Mutating an antibody Fv against an XRE family transcriptional regulator

This site on an XRE family transcriptional regulator from Enterobacterales poses a mixed chemical problem. Its largely helical surface puts hydrophobic side chains beside both acids and bases, so a binder has to cover the nonpolar parts without leaving buried charges unpaired.

Target sequence: MSSDYEKKLKEIRVSEGLTQAEFADITGVNIGTIKNYESGNREVGLSVVDRVIKSRDFEKYTIWLMTGKTNEAAGQISPSLSPDGQERTSPSQTSRKTGTRRG

Starting Fv: VH: EVQLVQSGAEVKKPGSSVKVSCKASGGTLSNYIVSWVRQAPGQGLEWMGGIMPGFGLINYAQKFQGRVTITADESTSTAYMELSSLRSEDTAVYYCAREPFFLPEGDDPSWGQGTLVTVSS VL: NFMLTQPHSVSESPGKTVTISCTRSSGNIEHHYVYWYQQRPGSAPTTVIYRDDNRPSGVPDRFSGSIDSSSNSASLTISGLKTEDEADYYCQSIDNNDNDEVFGGGTKLTVL

In silico complex, binder last:
């Protein structure tokens, strides 16, 4: 109710330049689950949120995903693009990643 | 330093329910994931489910779906796990564990001391 | 579902180094944090490594964690082995398909 996890998760994926399959591989979230919550057929639960914040590539979005706020001094940012690919007006870290990395 | 203090051992009859508590003494459950893990005699660790109390997000292991209920009371910094329809194979030590979901702001992970639940007729 | 496979047991002499492996059967291990737990007989588990390579306060720096993408595995390395390191060790990661967090089967470390 107080959060739109489905939209925020899509914003993370699109901002990172990832396909649904790549996001599934990185997060461990089933691709069918991603397709369902991005199409509006399914709400997101703890397991999806937990997998994303436990991914080293997306840990930087944790505070924004949970609260809508950022803390740039602590390296906590918002995605640079909305889920439809439009640039956000607020400042954010703009780094993009198209692969996997180790933490 | 945070300590997770669990409720005492219980002896239950088959078909009944048990509710185990886990209090974060000297700390909070906000900004943490609280997990429930059990260990049957001579066996390994088995995850039952978890909760982010500050956000009301809950996840249950598929094996326990429909029998387990995990809740938390942030005002008392206490998490609860209730397992219903108990069977003899539910005899185990039940542990809670707490970890931060945001590393720079959280304390170290910690475990409760365990609660022995014995299910016998 | 995926599995985390650990050797059933390992042994090594005091002062030496041991490595305990944790191999993920499907999915990519480097995409998820791996946790390591120590459990001495009759005791609750304790966390020795969280989120791949972080040590909680009070865990000696001779405990270290690492990820090997090429073998799809994680490792717990314990150098300068002491007799008090004799315990069961479990790895943990997240199940891709069923929203379950998965533990490895555990490894019994014997210090001879």

Numbering is sequential along each chain and follows no antibody scheme. All structures and binding outcomes here come from computation, and none has been measured.

Trial 1 makes VH P104N in CDR-H3, where the proline has no steady contact with the target. Predicted binding is greatly reduced relative to the start, and the variant cannot be placed with confidence. Direct contacts do not explain this, but proline restricts the backbone and may hold the loop in shape.

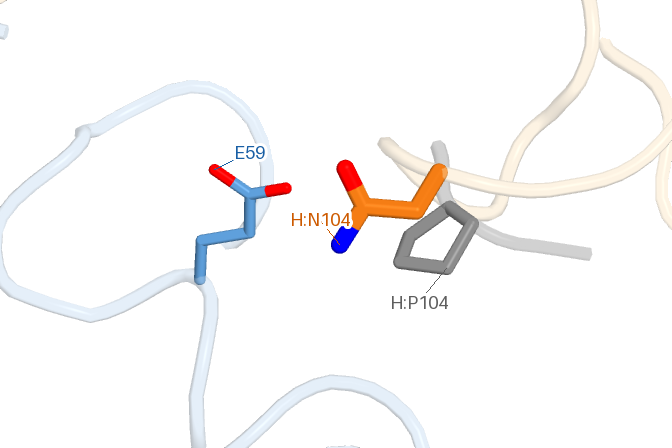
VH P104N laid onto the earlier pose near target E59, with the old side chain gray, the new one orange and the target blue. In every panel, a dashed line is a polar contact in that particular model; the text follows the consensus of the predictions, so the two can differ.

Trial 2 combines VH L57R with VL D95S. The CDR-H2 leucine rests against target Y5, L46 and V49, while the CDR-L3 aspartate hydrogen-bonds through its backbone to target R51. The modelled interaction gets weaker, and no reliable pose emerges. A charge probably suits that nonpolar patch poorly, though neither mutation is tested alone.

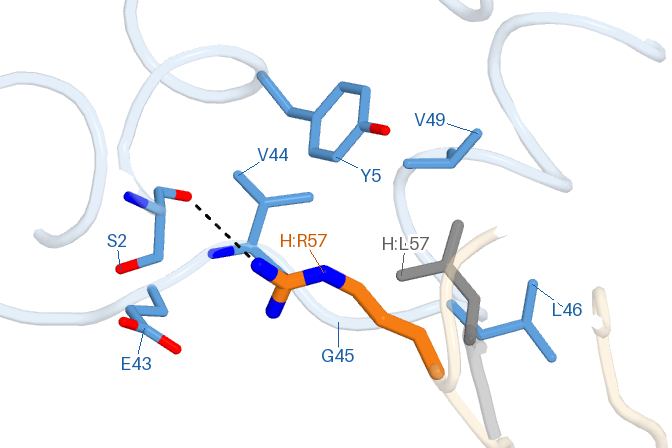
VH L57R with target Y5, L46, V49 and their neighbours.

Trial 3 pairs VH E99Y with VL D98W. The CDR-H3 glutamate forms a salt bridge with target K54, and the CDR-L3 aspartate only grazes target R51. This variant is predicted to bind more weakly, with uncertain geometry. Losing acids near basic residues could be responsible, as could crowding by either ring.

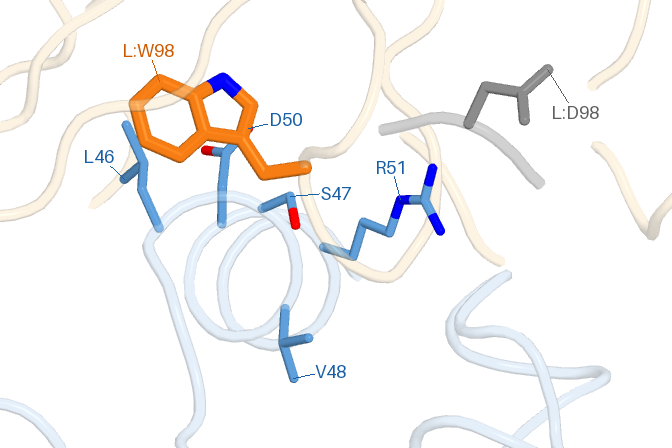
VL D98W overlaid on the earlier pose beside target S47, D50 and R51.

Trial 4 makes VH L57F and VL Y33F. The leucine touches target Y5, L46 and V49, and the CDR-L1 tyrosine lies against target K54, R56 and E59, hydrogen-bonding to that glutamate. Predicted binding is about unchanged, so neither mutation is kept. VH F57 additionally reaches target G45 and M66. VL F33 keeps its packing and shows a backbone hydrogen bond with target K54, but loses the bond to target E59, while VH F102 loses contact with target Q76. Gains and losses may cancel.

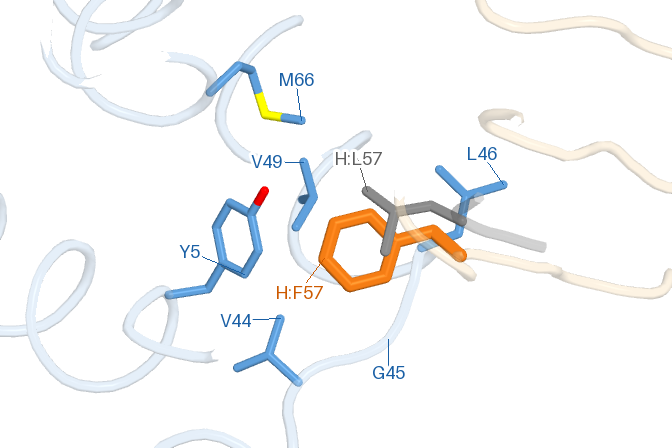
VH L57F among target Y5, G45, L46, V49 and M66.

Trial 5 tests VH L57W alone, again replacing the leucine on target Y5, L46 and V49. The modelled interaction gets much weaker, leaving no trustworthy structure. Since phenylalanine is accommodated in trial 4, the larger indole probably exceeds the available space.

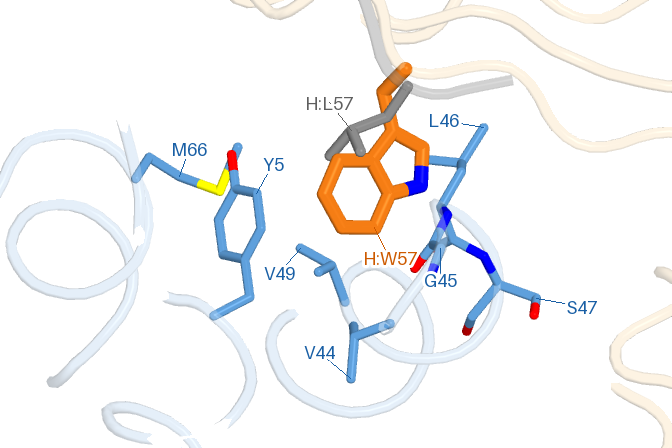
VH L57W laid onto the earlier pose near target Y5, L46, V49 and M66.

Trial 6 makes VH I58L at a CDR-H2 position that just brushes target L46. Predicted binding stays about the same, and the isoleucine is retained. Leucine makes the same marginal contact, as one might expect from a swap between similar residues at the edge of an interface.

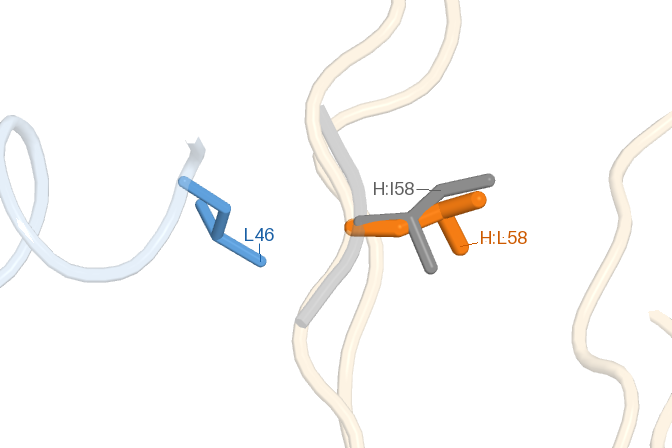
VH I58L beside target L46.

Trial 7 is VH F55V, changing a CDR-H2 ring that sits against target M66. The Fv is predicted to bind more weakly, and its placement is uncertain. Methionine packs well against aromatic faces, which the small valine cannot supply.

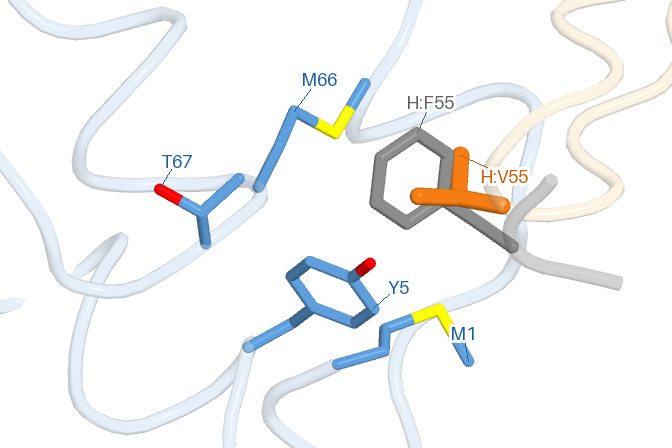
VH F55V with target Y5, M66 and T67.

Trial 8 combines VH L57W with VL E101Q. The leucine covers the patch around target L46, and the CDR-L3 glutamate pairs with target K54 while lying close to the like charge of target D50. Predicted binding is greatly reduced, with no dependable pose. The tryptophan already causes a large drop alone, so this says little about the glutamine.

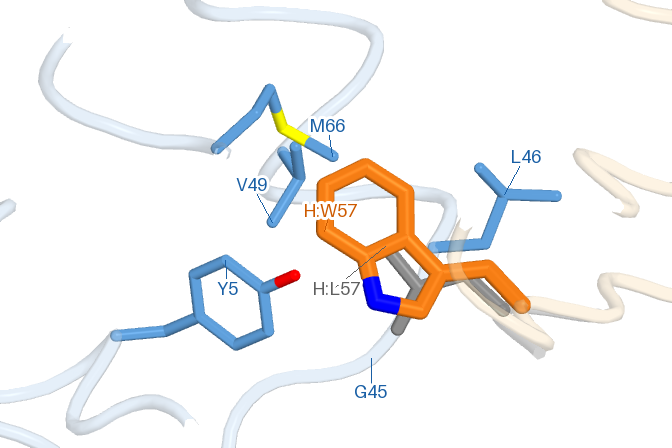
VH L57W superimposed on the earlier pose with target Y5, G45, L46, V49 and M66.

Trial 9 returns to the ring on target M66 with VH F55L. The modelled interaction gets weaker, and the new contacts cannot be assigned reliably. With both valine and leucine falling short, the position seems to need the size or flat face of phenylalanine as well as hydrophobicity.

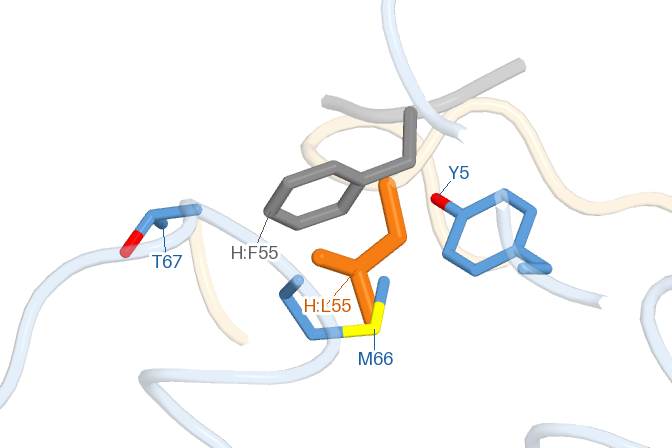
VH F55L overlaid on the earlier pose near target Y5, M66 and T67.

Trial 10 makes VL Y33N, replacing the tyrosine that spans target K54, R56 and E59. The variant is predicted to bind far more weakly and has no well-defined pose. Asparagine can hydrogen-bond but offers little packing surface. Given the tolerance of phenylalanine in trial 4, the ring likely matters more than the hydroxyl.

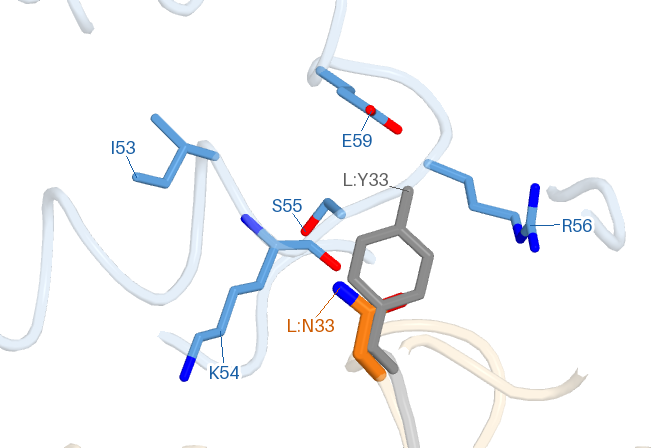
VL Y33N laid onto the earlier pose beside target K54, R56 and E59.

Trial 11 pairs VH G50F with VH F102T. The glycine hardly meets target L46, whereas the CDR-H3 phenylalanine lies on target T62, I63 and Q76. Predicted binding is reduced, so the start remains the best design so far. The geometry is uncertain, and either added bulk at the glycine or lost aromatic packing could be the cause.

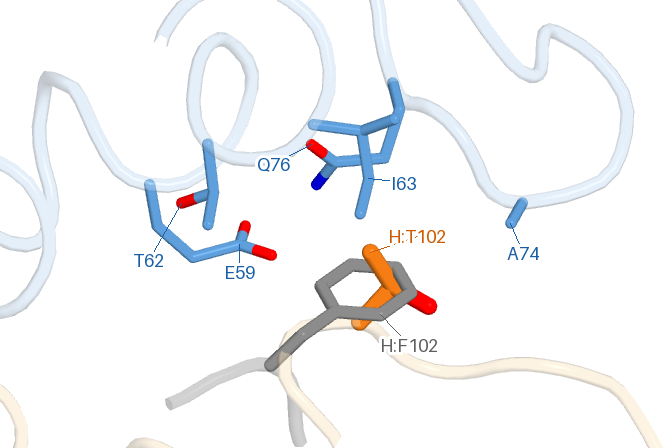
VH F102T with target T62, I63, A74 and Q76.

Trial 12 makes VL H32L in CDR-L1, where the histidine touches target T27. Predicted binding is improved, and this becomes the best design so far. Leucine keeps that contact, adds packing against target S55 and hydrogen-bonds through its backbone to target R56. The nonpolar side chain may fit better here, letting the main chain settle against the target.

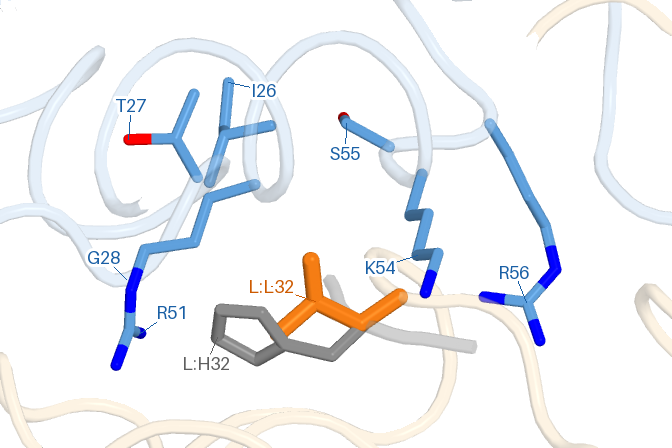
VL H32L among target T27, S55, R56 and nearby residues.

Trial 13 adds VH I58T to that design, at the isoleucine that skims target L46. The modelled interaction gets stronger, and the mutation is carried forward. Threonine makes only glancing contact with target L46 and S47, which does not explain the gain. As leucine changes little here, a smaller, more polar residue may simply suit this edge position.

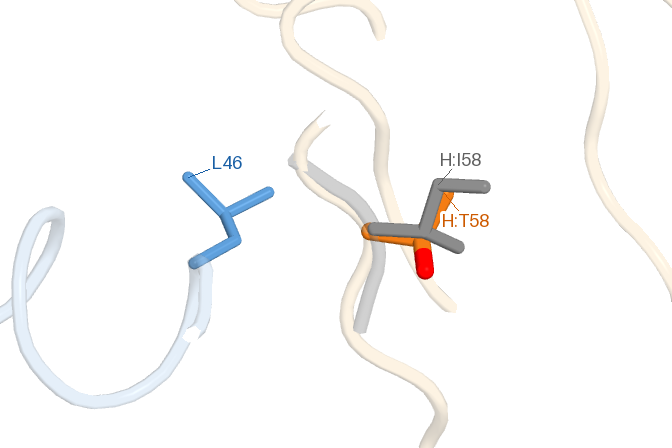
VH I58T beside target L46.

Trial 14 adds VL E30G and VL D95G. These acids hydrogen-bond through their backbones to target R56 and R51, respectively. The variant is predicted to bind more tightly than the best design so far, and both mutations are kept. The backbone bonds persist, although VL L32 loses its packing against target S55. Glycine may let the loops make those bonds with less strain, but neither mutation can be credited separately.

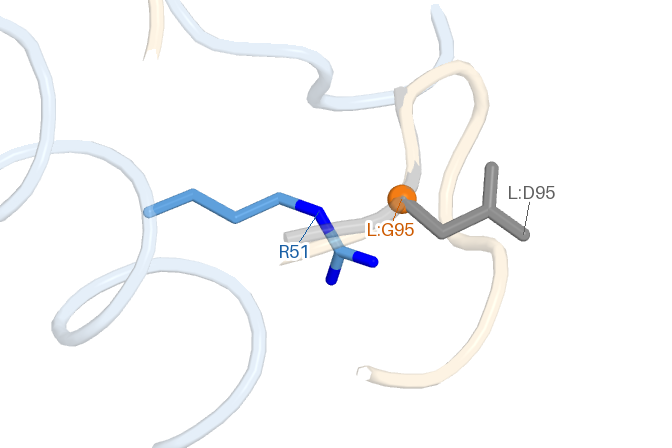
VL D95G beside target R51.

Trial 15 tests VL Y35W on that background, changing a CDR-L1 tyrosine that leans on target K54. Predicted binding is reduced, so the tyrosine stays. Tryptophan touches the same lysine, so the contacts offer no explanation, though its bulk might disturb neighbouring residues.

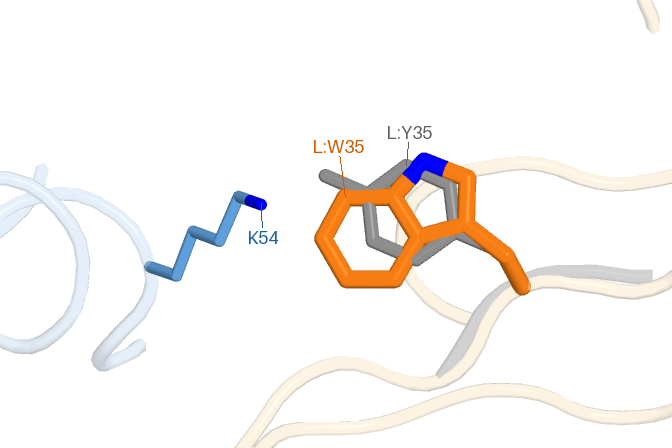
VL Y35W beside target K54.

The best design overall is the one from trial 14, carrying VH I58T with VL E30G, H32L and D95G. It is predicted to bind far more tightly than the start, and its interface is modelled with confidence.

Final Fv: VH: EVQLVQSGAEVKKPGSSVKVSCKASGGTLSNYIVSWVRQAPGQGLEWMGGIMPGFGLTNYAQKFQGRVTITADESTSTAYMELSSLRSEDTAVYYCAREPFFLPEGDDPSWGQGTLVTVSS VL: NFMLTQPHSVSESPGKTVTISCTRSSGNIGHLYVYWYQQRPGSAPTTVIYRDDNRPSGVPDRFSGSIDSSSNSASLTISGLKTEDEADYYCQSIGNNDNDEVFGGGTKLTVL

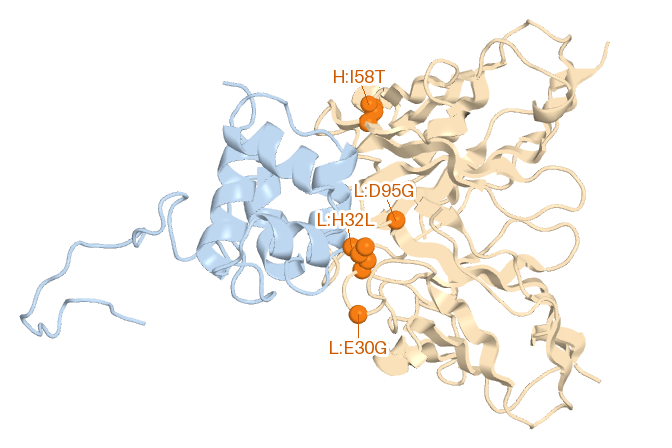
The whole final complex, with the target pale blue, the Fv pale orange and side chains that differ from the start as orange spheres.

On the nonpolar side of this target, the predictions favor hydrophobic residues of the proper size. VH M52 and L57 cover the patch around target L46, with leucine or possibly phenylalanine suiting VH position 57. VH F55 supplies an aromatic face for target M66. VH F101 and F102 cover target T62 and I63, and proline is preferred to asparagine at VH position 104, which touches target A74 in the final model. Threonine is favored at the peripheral VH position 58.

On the charged side, the favored design keeps rings at VL Y33 and Y35 against target K54 and places leucine at VL position 32 against target T27. Salt bridges join VL R51 to target E59, VL D52 to target R56 and VL E101 to target K54, though none is tested alone. The CDR-L1 and CDR-L3 backbones hydrogen-bond to target R56 and R51, with glycines at VL positions 30 and 95 favored as a pair. The predictions argue against tryptophan at VH position 57 or VL position 35, against removing the rings of VH F55 or VL Y33 and, less certainly, against putting a charge on the patch around target L46.